The target was a TIGR02301 family protein from Devosia.

Target sequence: MDAMARLFKAMIVMLTLGLSASPAMAIDPLYQREMERLAEIMGSLYFLQPLCKAGNTDWRAQMSDLISLDEPDEDRRQRLAGAFNGGYTAYARFHRACTPAAHEALTRLLAEAERTARDIHTRFAE

Starting antibody Fv, with heavy (HC) and light (LC) chains each numbered sequentially: VH: QVQLKQSGPGLVQPGGSLSITCTVSGFSLDYQHFHWVRQSPGKGLEWLGVIQANREITYNTPFTSRLSINKDNSKSQVFFKMNSLQSNDTAIYYCARVGNILDENLQYWGQGTLVTVSA VL: DIQMTQSPVILSVSPGERVSFSCRASQSITYNLHWYQQRTNGSPRLLIKYASSLQSGIPSRFSGSGSGTDFTLSINSVESEDIADYYCQQYLGDTMTFGAGTKLELK

All structures and outcomes described here were computed, and none was measured in an experiment.

## Variant 1: HC N54M + N100I

HC Asn54, in CDR-H2, lay against target Tyr46 and Tyr88, and HC Asn100, in CDR-H3, touched target Ala81. With methionine and isoleucine in their places, the variant ranked far worse than the starting design, which remained the template for further substitutions.

No reliable pose emerged, so contacts could not explain the result. Asparagine often supports tight turns, and either larger, nonpolar replacement may have distorted its loop.

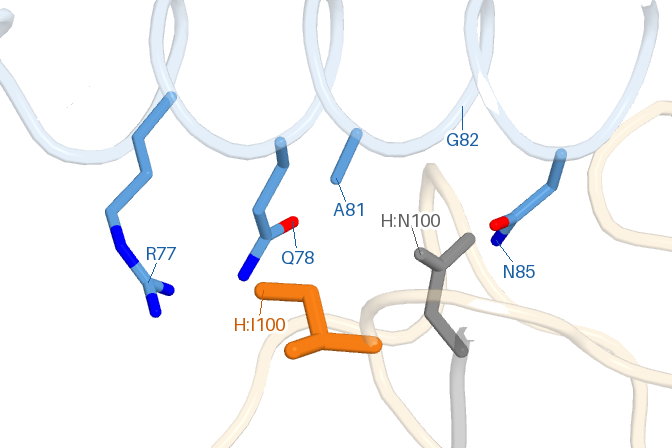
HC N100I, with the old side chain in gray, the new one in orange, and target residues including Ala81 and Asn85 in blue. Throughout, dashed lines are the polar contacts of just the one model drawn; the description keeps to bonds found in a majority of the models.

## Variant 2: HC I101L + LC S53T

HC Ile101 sat among target Tyr46, Phe84, Asn85 and Tyr88, with a backbone hydrogen bond to Arg60. LC Ser53 was hydrogen-bonded to target Glu74. Substituting leucine and threonine was predicted to strengthen binding, and this variant became the template.

HC Leu101 gave up target Tyr46, kept the other contacts and added a backbone hydrogen bond to Asn85. LC Thr53 still touched target Glu74, without the hydrogen bond. Leucine branches farther from the backbone than isoleucine and may have fitted the aromatic patch better, though neither substitution was tested alone.

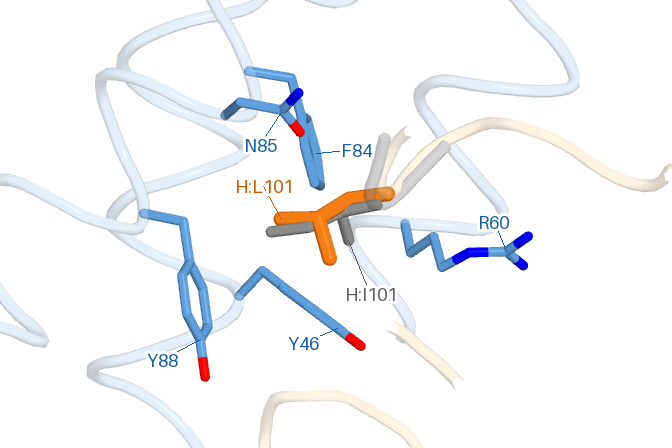
HC I101L among target Tyr46, Arg60, Phe84, Asn85 and Tyr88.

## Variant 3: HC Y31F + H33N

In CDR-H1, Tyr31 rested on target Tyr88 and Thr89, while HC His33 touched target Tyr46 and was hydrogen-bonded to Arg60. The phenylalanine and asparagine version ranked better, and both substitutions were carried forward.

HC Phe31 kept the same packing, suggesting that the hydroxyl was dispensable. HC Asn33 traded the histidine's contacts for a hydrogen bond to target Tyr46, and LC Tyr31 gained contact with target Pro72 and Arg77. A smaller residue at HC 33 may have let the antibody settle differently, but polar contacts were also lost elsewhere, leaving the cause uncertain.

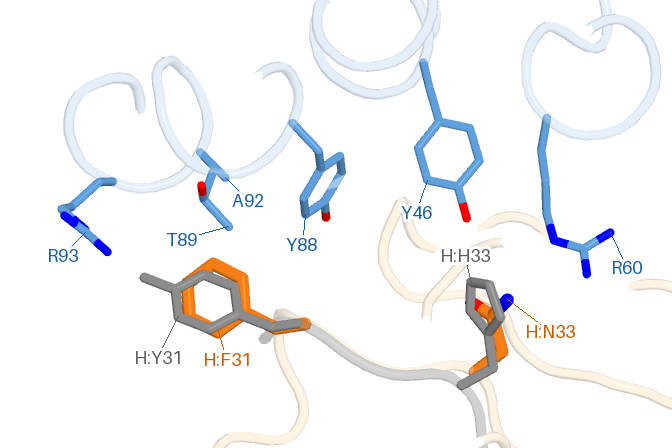
HC Y31F + H33N near target Tyr46, Arg60, Tyr88 and Thr89.

## Variant 4: HC Q52E + E56K

HC Gln52 touched target Tyr46 and formed a hydrogen bond with it, whereas HC Glu56 only grazed target Pro50. Changing them to glutamate and lysine was expected to enhance affinity, so the pair joined the template.

HC Lys56 formed a salt bridge with target Asp58. HC Glu52 kept the bond to target Tyr46, although it brought its own negative charge near Asp58. The new charge pair plausibly outweighed that repulsion, but the two contributions were not separated.

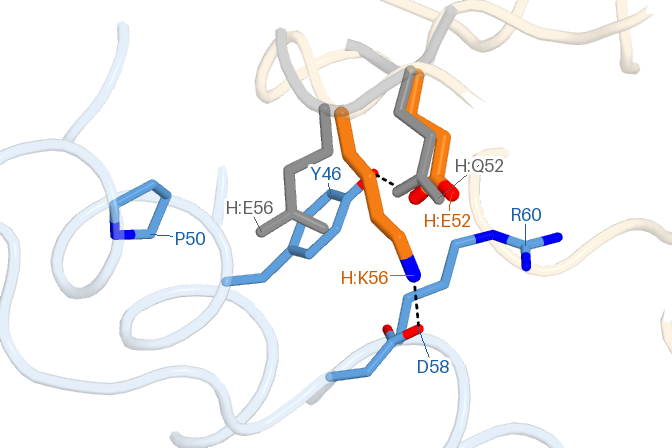
HC Q52E + E56K with target Tyr46, Pro50, Asp58 and Arg60.

## Variant 5: LC N32D + Y91E

LC Asn32 was hydrogen-bonded to target Ser68, and LC Tyr91 had no lasting contact with the target. Making both acidic left the ranking about the same, and the template was kept.

LC Asp32 only brushed target Ser68, and LC Glu91 found no partner. A salt bridge appeared between HC Glu104 and target Arg60, perhaps offsetting the lost hydrogen bond.

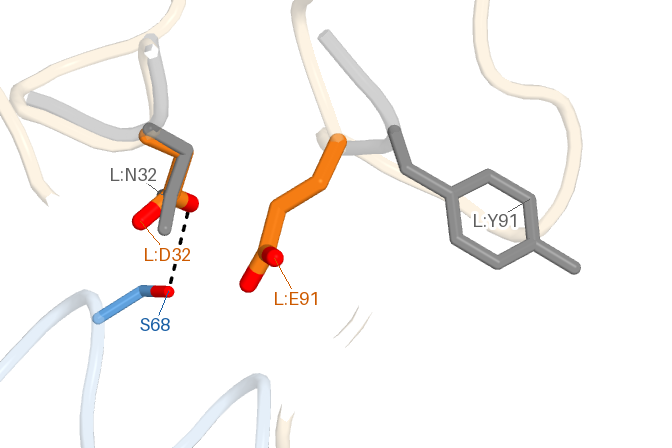
LC N32D + Y91E with target Ser68.

## Variant 6: HC D103S + LC L92K

HC Asp103 made a salt bridge with target Arg77 and a backbone hydrogen bond to Arg60, while LC Leu92 scarcely reached target Ser68. Serine and lysine at these positions had little effect on predicted binding and were not adopted.

HC Ser103 lost the salt bridge but kept the backbone bond, and LC Lys92 stayed peripheral. The bridge may have been worth little, as often happens when pairing charges barely repays the cost of taking them out of water.

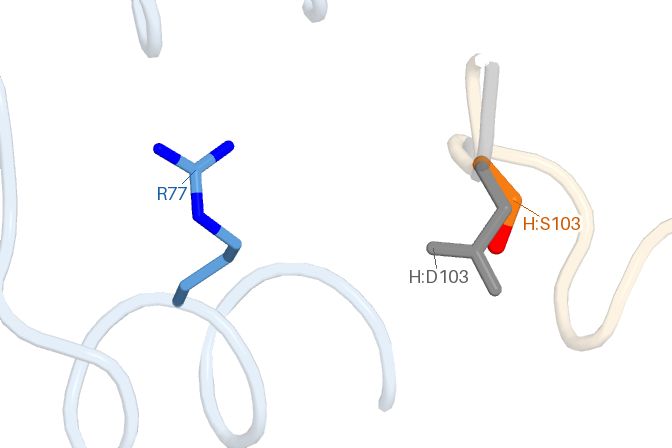
HC D103S beside target Arg77.

## Variant 7: HC A53I + L102Q

HC Ala53 met target Tyr88 through packing and a backbone hydrogen bond. HC Leu102 nestled among target Arg60, Met63, Ala81 and Phe84. With isoleucine and glutamine, the antibody was far less likely to bind, by the model, and the variant was dropped.

HC Gln102 occupied much the same pocket and hydrogen-bonded to the target backbone at Arg60 and Ser64. HC Ile53 touched target Tyr46 and Tyr88 but lost its backbone bond, and HC Phe31 came away from target Tyr88. Burying an amide among nonpolar side chains, crowding at HC 53, or both could account for the loss.

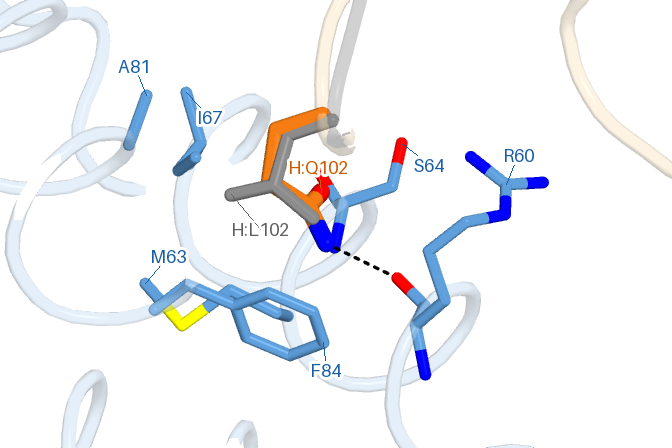
HC L102Q among target Arg60, Met63, Ser64, Ala81 and Phe84.

## Variant 8: LC N32D + G93K

Aspartate again replaced LC Asn32, the hydrogen-bond partner of target Ser68, now alongside lysine at LC Gly93, which had no consistent target contact. Expected affinity hardly moved, and the template stood.

LC Asp32 made only glancing contact with target Ser68, and LC Lys93 did not engage the target. This suggested that the hydrogen bond contributed little.

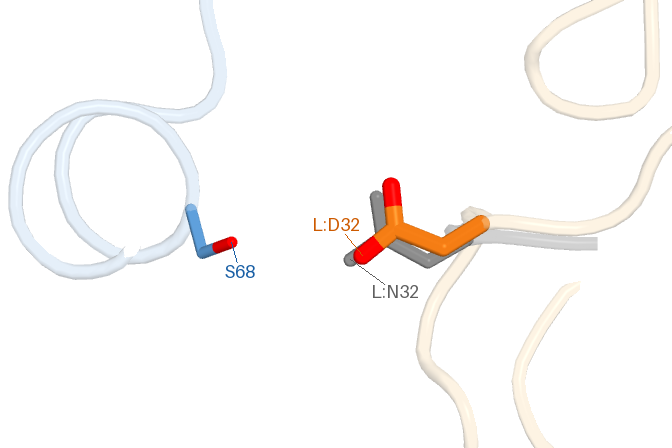
LC N32D beside target Ser68.

## Variant 9: HC L29T + LC Y31W

HC Leu29 just reached target Arg93, and LC Tyr31 leaned on target Glu71. The variant carrying threonine and tryptophan ranked about level with the template and was set aside.

LC Trp31 spanned target Ser68 and Glu71, while HC Thr29 made no steady contact. Some HC packing was added elsewhere, but LC Asn32 lost its hydrogen bond. These changes may have been minor or may have cancelled out.

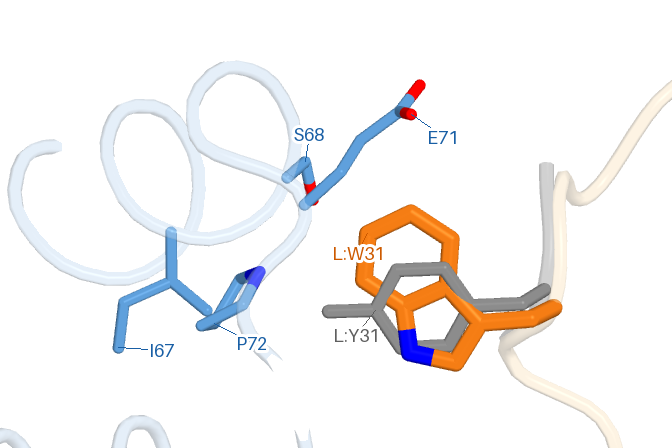
LC Y31W near target Ile67, Ser68, Glu71 and Pro72.

## Variant 10: LC Y31R + Y50F

LC Tyr31 and Tyr50 lay against target Glu71 and Arg77, respectively. Replacing them with arginine and phenylalanine was predicted to leave binding much as it was, so neither was retained.

LC Arg31 only skimmed target Glu71, forming no salt bridge despite the opposite charge. LC Phe50 stayed on target Arg77, a contact that apparently did not need the hydroxyl.

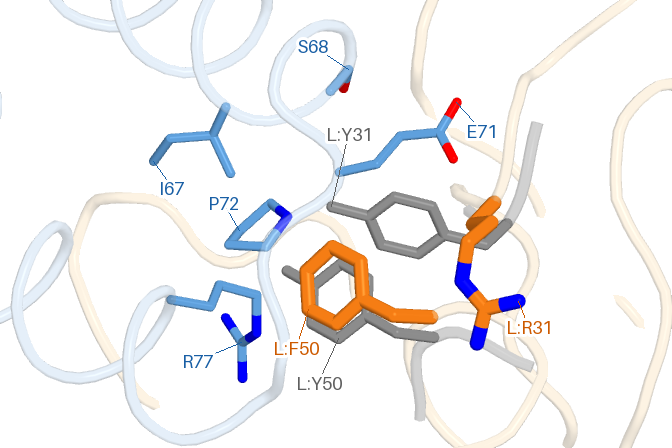
LC Y31R + Y50F near target Ser68, Glu71 and Arg77.

## Variant 11: HC D103A + LC N32D

Alanine replaced HC Asp103, which paired with target Arg77, and aspartate replaced LC Asn32, which bonded to target Ser68. The ranking was essentially unchanged, and the template stayed.

HC Ala103 preserved the backbone bond to target Arg60, and this time LC Asp32 held the hydrogen bond to target Ser68. As with serine at HC 103, the salt bridge seemed expendable.

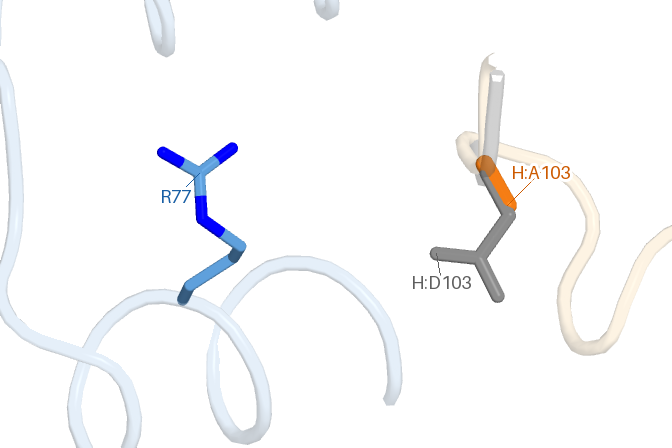
HC D103A beside target Arg77.

## Variant 12: HC L102I + D103G

HC Leu102 filled the pocket formed by target Arg60, Met63, Ala81 and Phe84, and HC Asp103 held target Arg60 and Arg77. Isoleucine and glycine here were expected to reduce affinity sharply, and both were discarded.

The pose shifted. HC Ile102 moved to target Tyr46, Phe84, Asn85 and Tyr88, HC Gly103 had no stable contact, and HC Leu101 lost its backbone bond to target Arg60. Isoleucine's branching near the backbone, glycine's flexibility, or their combination probably changed how the loop sat.

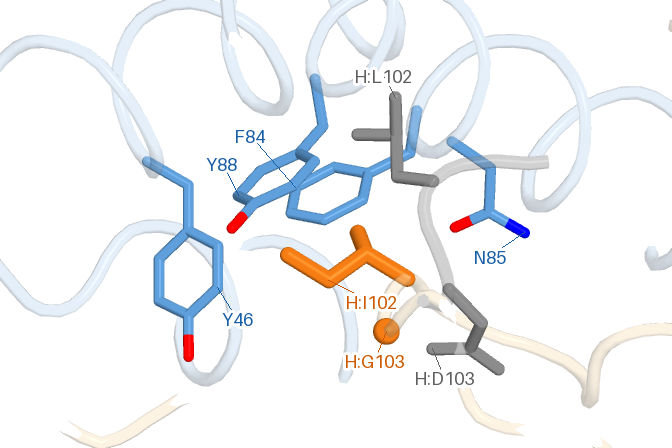
HC L102I + D103G, with the old binder overlaid on the new pose, near target Tyr46, Phe84, Asn85 and Tyr88.

## Variant 13: HC D103E + E104Q

HC Asp103 engaged target Arg60 and Arg77, while HC Glu104 lightly touched target Arg60 and Ser64. Lengthening the first and neutralizing the second left the antibody about as likely to bind, by the model, and the template was unchanged.

HC Glu103 kept the salt bridge, but it and HC Leu101 lost their backbone bonds to target Arg60. A new salt bridge from HC Glu52 to that arginine may have compensated.

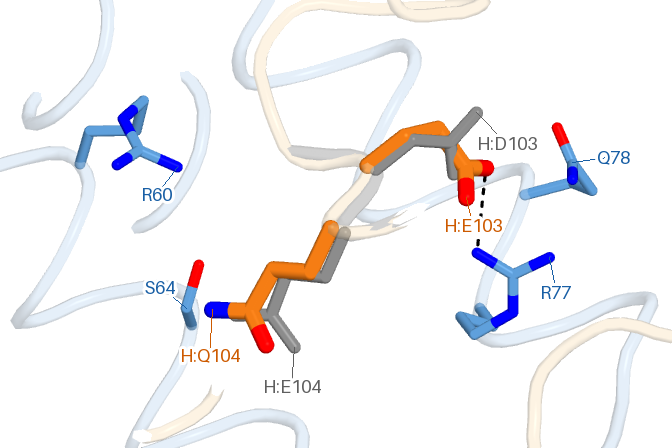
HC D103E + E104Q with target Arg60, Ser64, Arg77 and Gln78.

## Variant 14: HC D30E + N33P

In the template, HC Asp30 had only marginal contact with target Thr89, as did HC Asn33 with target Tyr46 and Arg60. Glutamate and proline were predicted to weaken binding and were not carried forward.

HC Glu30 gained a salt bridge with target Arg96, HC Pro33 grazed target Arg60, and HC Leu101 exchanged packing against target Asn85 for Tyr46. These contacts did not clearly explain the decline. Proline restricts the backbone and lacks an amide hydrogen, so it may have strained CDR-H1.

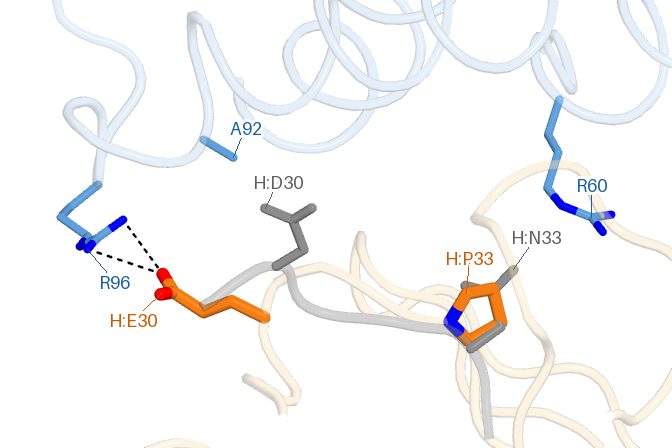
HC D30E + N33P, with the old binder overlaid on the new pose, near target Arg60, Ala92 and Arg96.

## Variant 15: HC D103A + LC G93K

HC Asp103, the partner of target Arg77, became alanine, and LC Gly93, which had no regular partner, became lysine. The variant ranked about the same as the template and did not replace it.

HC Ala103 again kept the backbone bond to target Arg60, and LC Lys93 remained unengaged. Neither side chain appeared to matter much.

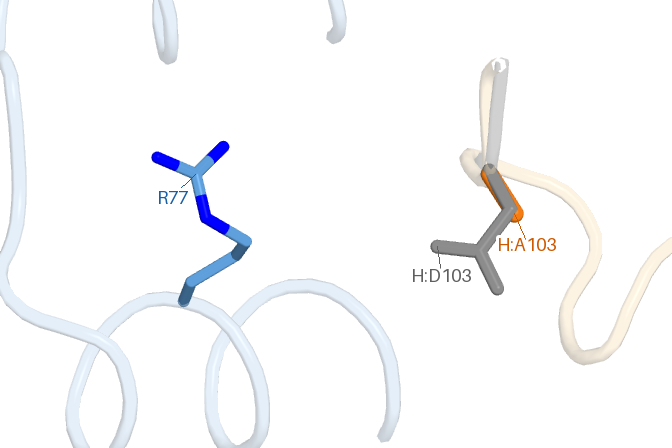
HC D103A next to target Arg77.

## The resulting design

The best design overall was variant 4, carrying HC Y31F + H33N + Q52E + E56K + I101L and LC S53T. It ranked far better than the starting antibody, and its interface was predicted with confidence.

Final sequence: VH: QVQLKQSGPGLVQPGGSLSITCTVSGFSLDFQNFHWVRQSPGKGLEWLGVIEANRKITYNTPFTSRLSINKDNSKSQVFFKMNSLQSNDTAIYYCARVGNLLDENLQYWGQGTLVTVSA VL: DIQMTQSPVILSVSPGERVSFSCRASQSITYNLHWYQQRTNGSPRLLIKYASTLQSGIPSRFSGSGSGTDFTLSINSVESEDIADYYCQQYLGDTMTFGAGTKLELK

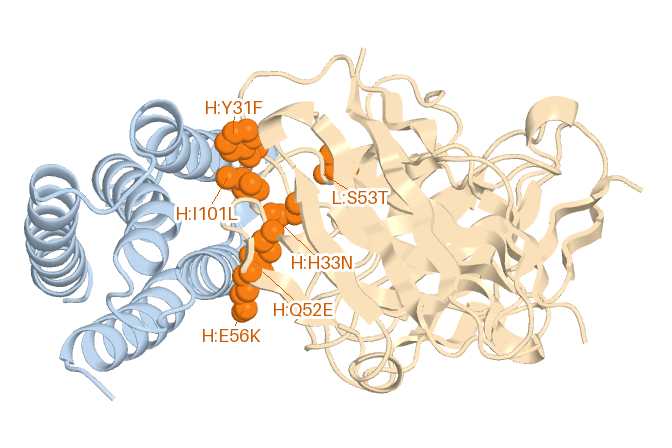
The final complex, with the target in pale blue, the binder in pale orange, and side chains that differ from the start as orange spheres.

## What the predictions favored

The predictions favored a nonpolar CDR-H3 tip, with HC Leu101 against target Phe84, Asn85 and Tyr88, and HC Leu102 against target Met63, Ala81 and Phe84. Around it, the preferred design placed an aromatic ring at HC 31 and a small residue at HC 53 on target Tyr88. It also had a compact polar residue at HC 33, a hydrogen-bond partner for target Tyr46 at HC 52, and a positive charge at HC 56 facing target Asp58. Because substitutions came in pairs, these individual preferences remained inferences.

HC 103 tolerated serine, alanine and glutamate, and new charges or a larger ring on the LC brought no clear predicted gain. The combinations to avoid were those that put a polar or beta-branched residue at HC 102, with bulk at HC 53 or glycine at HC 103 respectively, paired proline at HC 33 with glutamate at HC 30, or made both HC Asn54 and Asn100 nonpolar.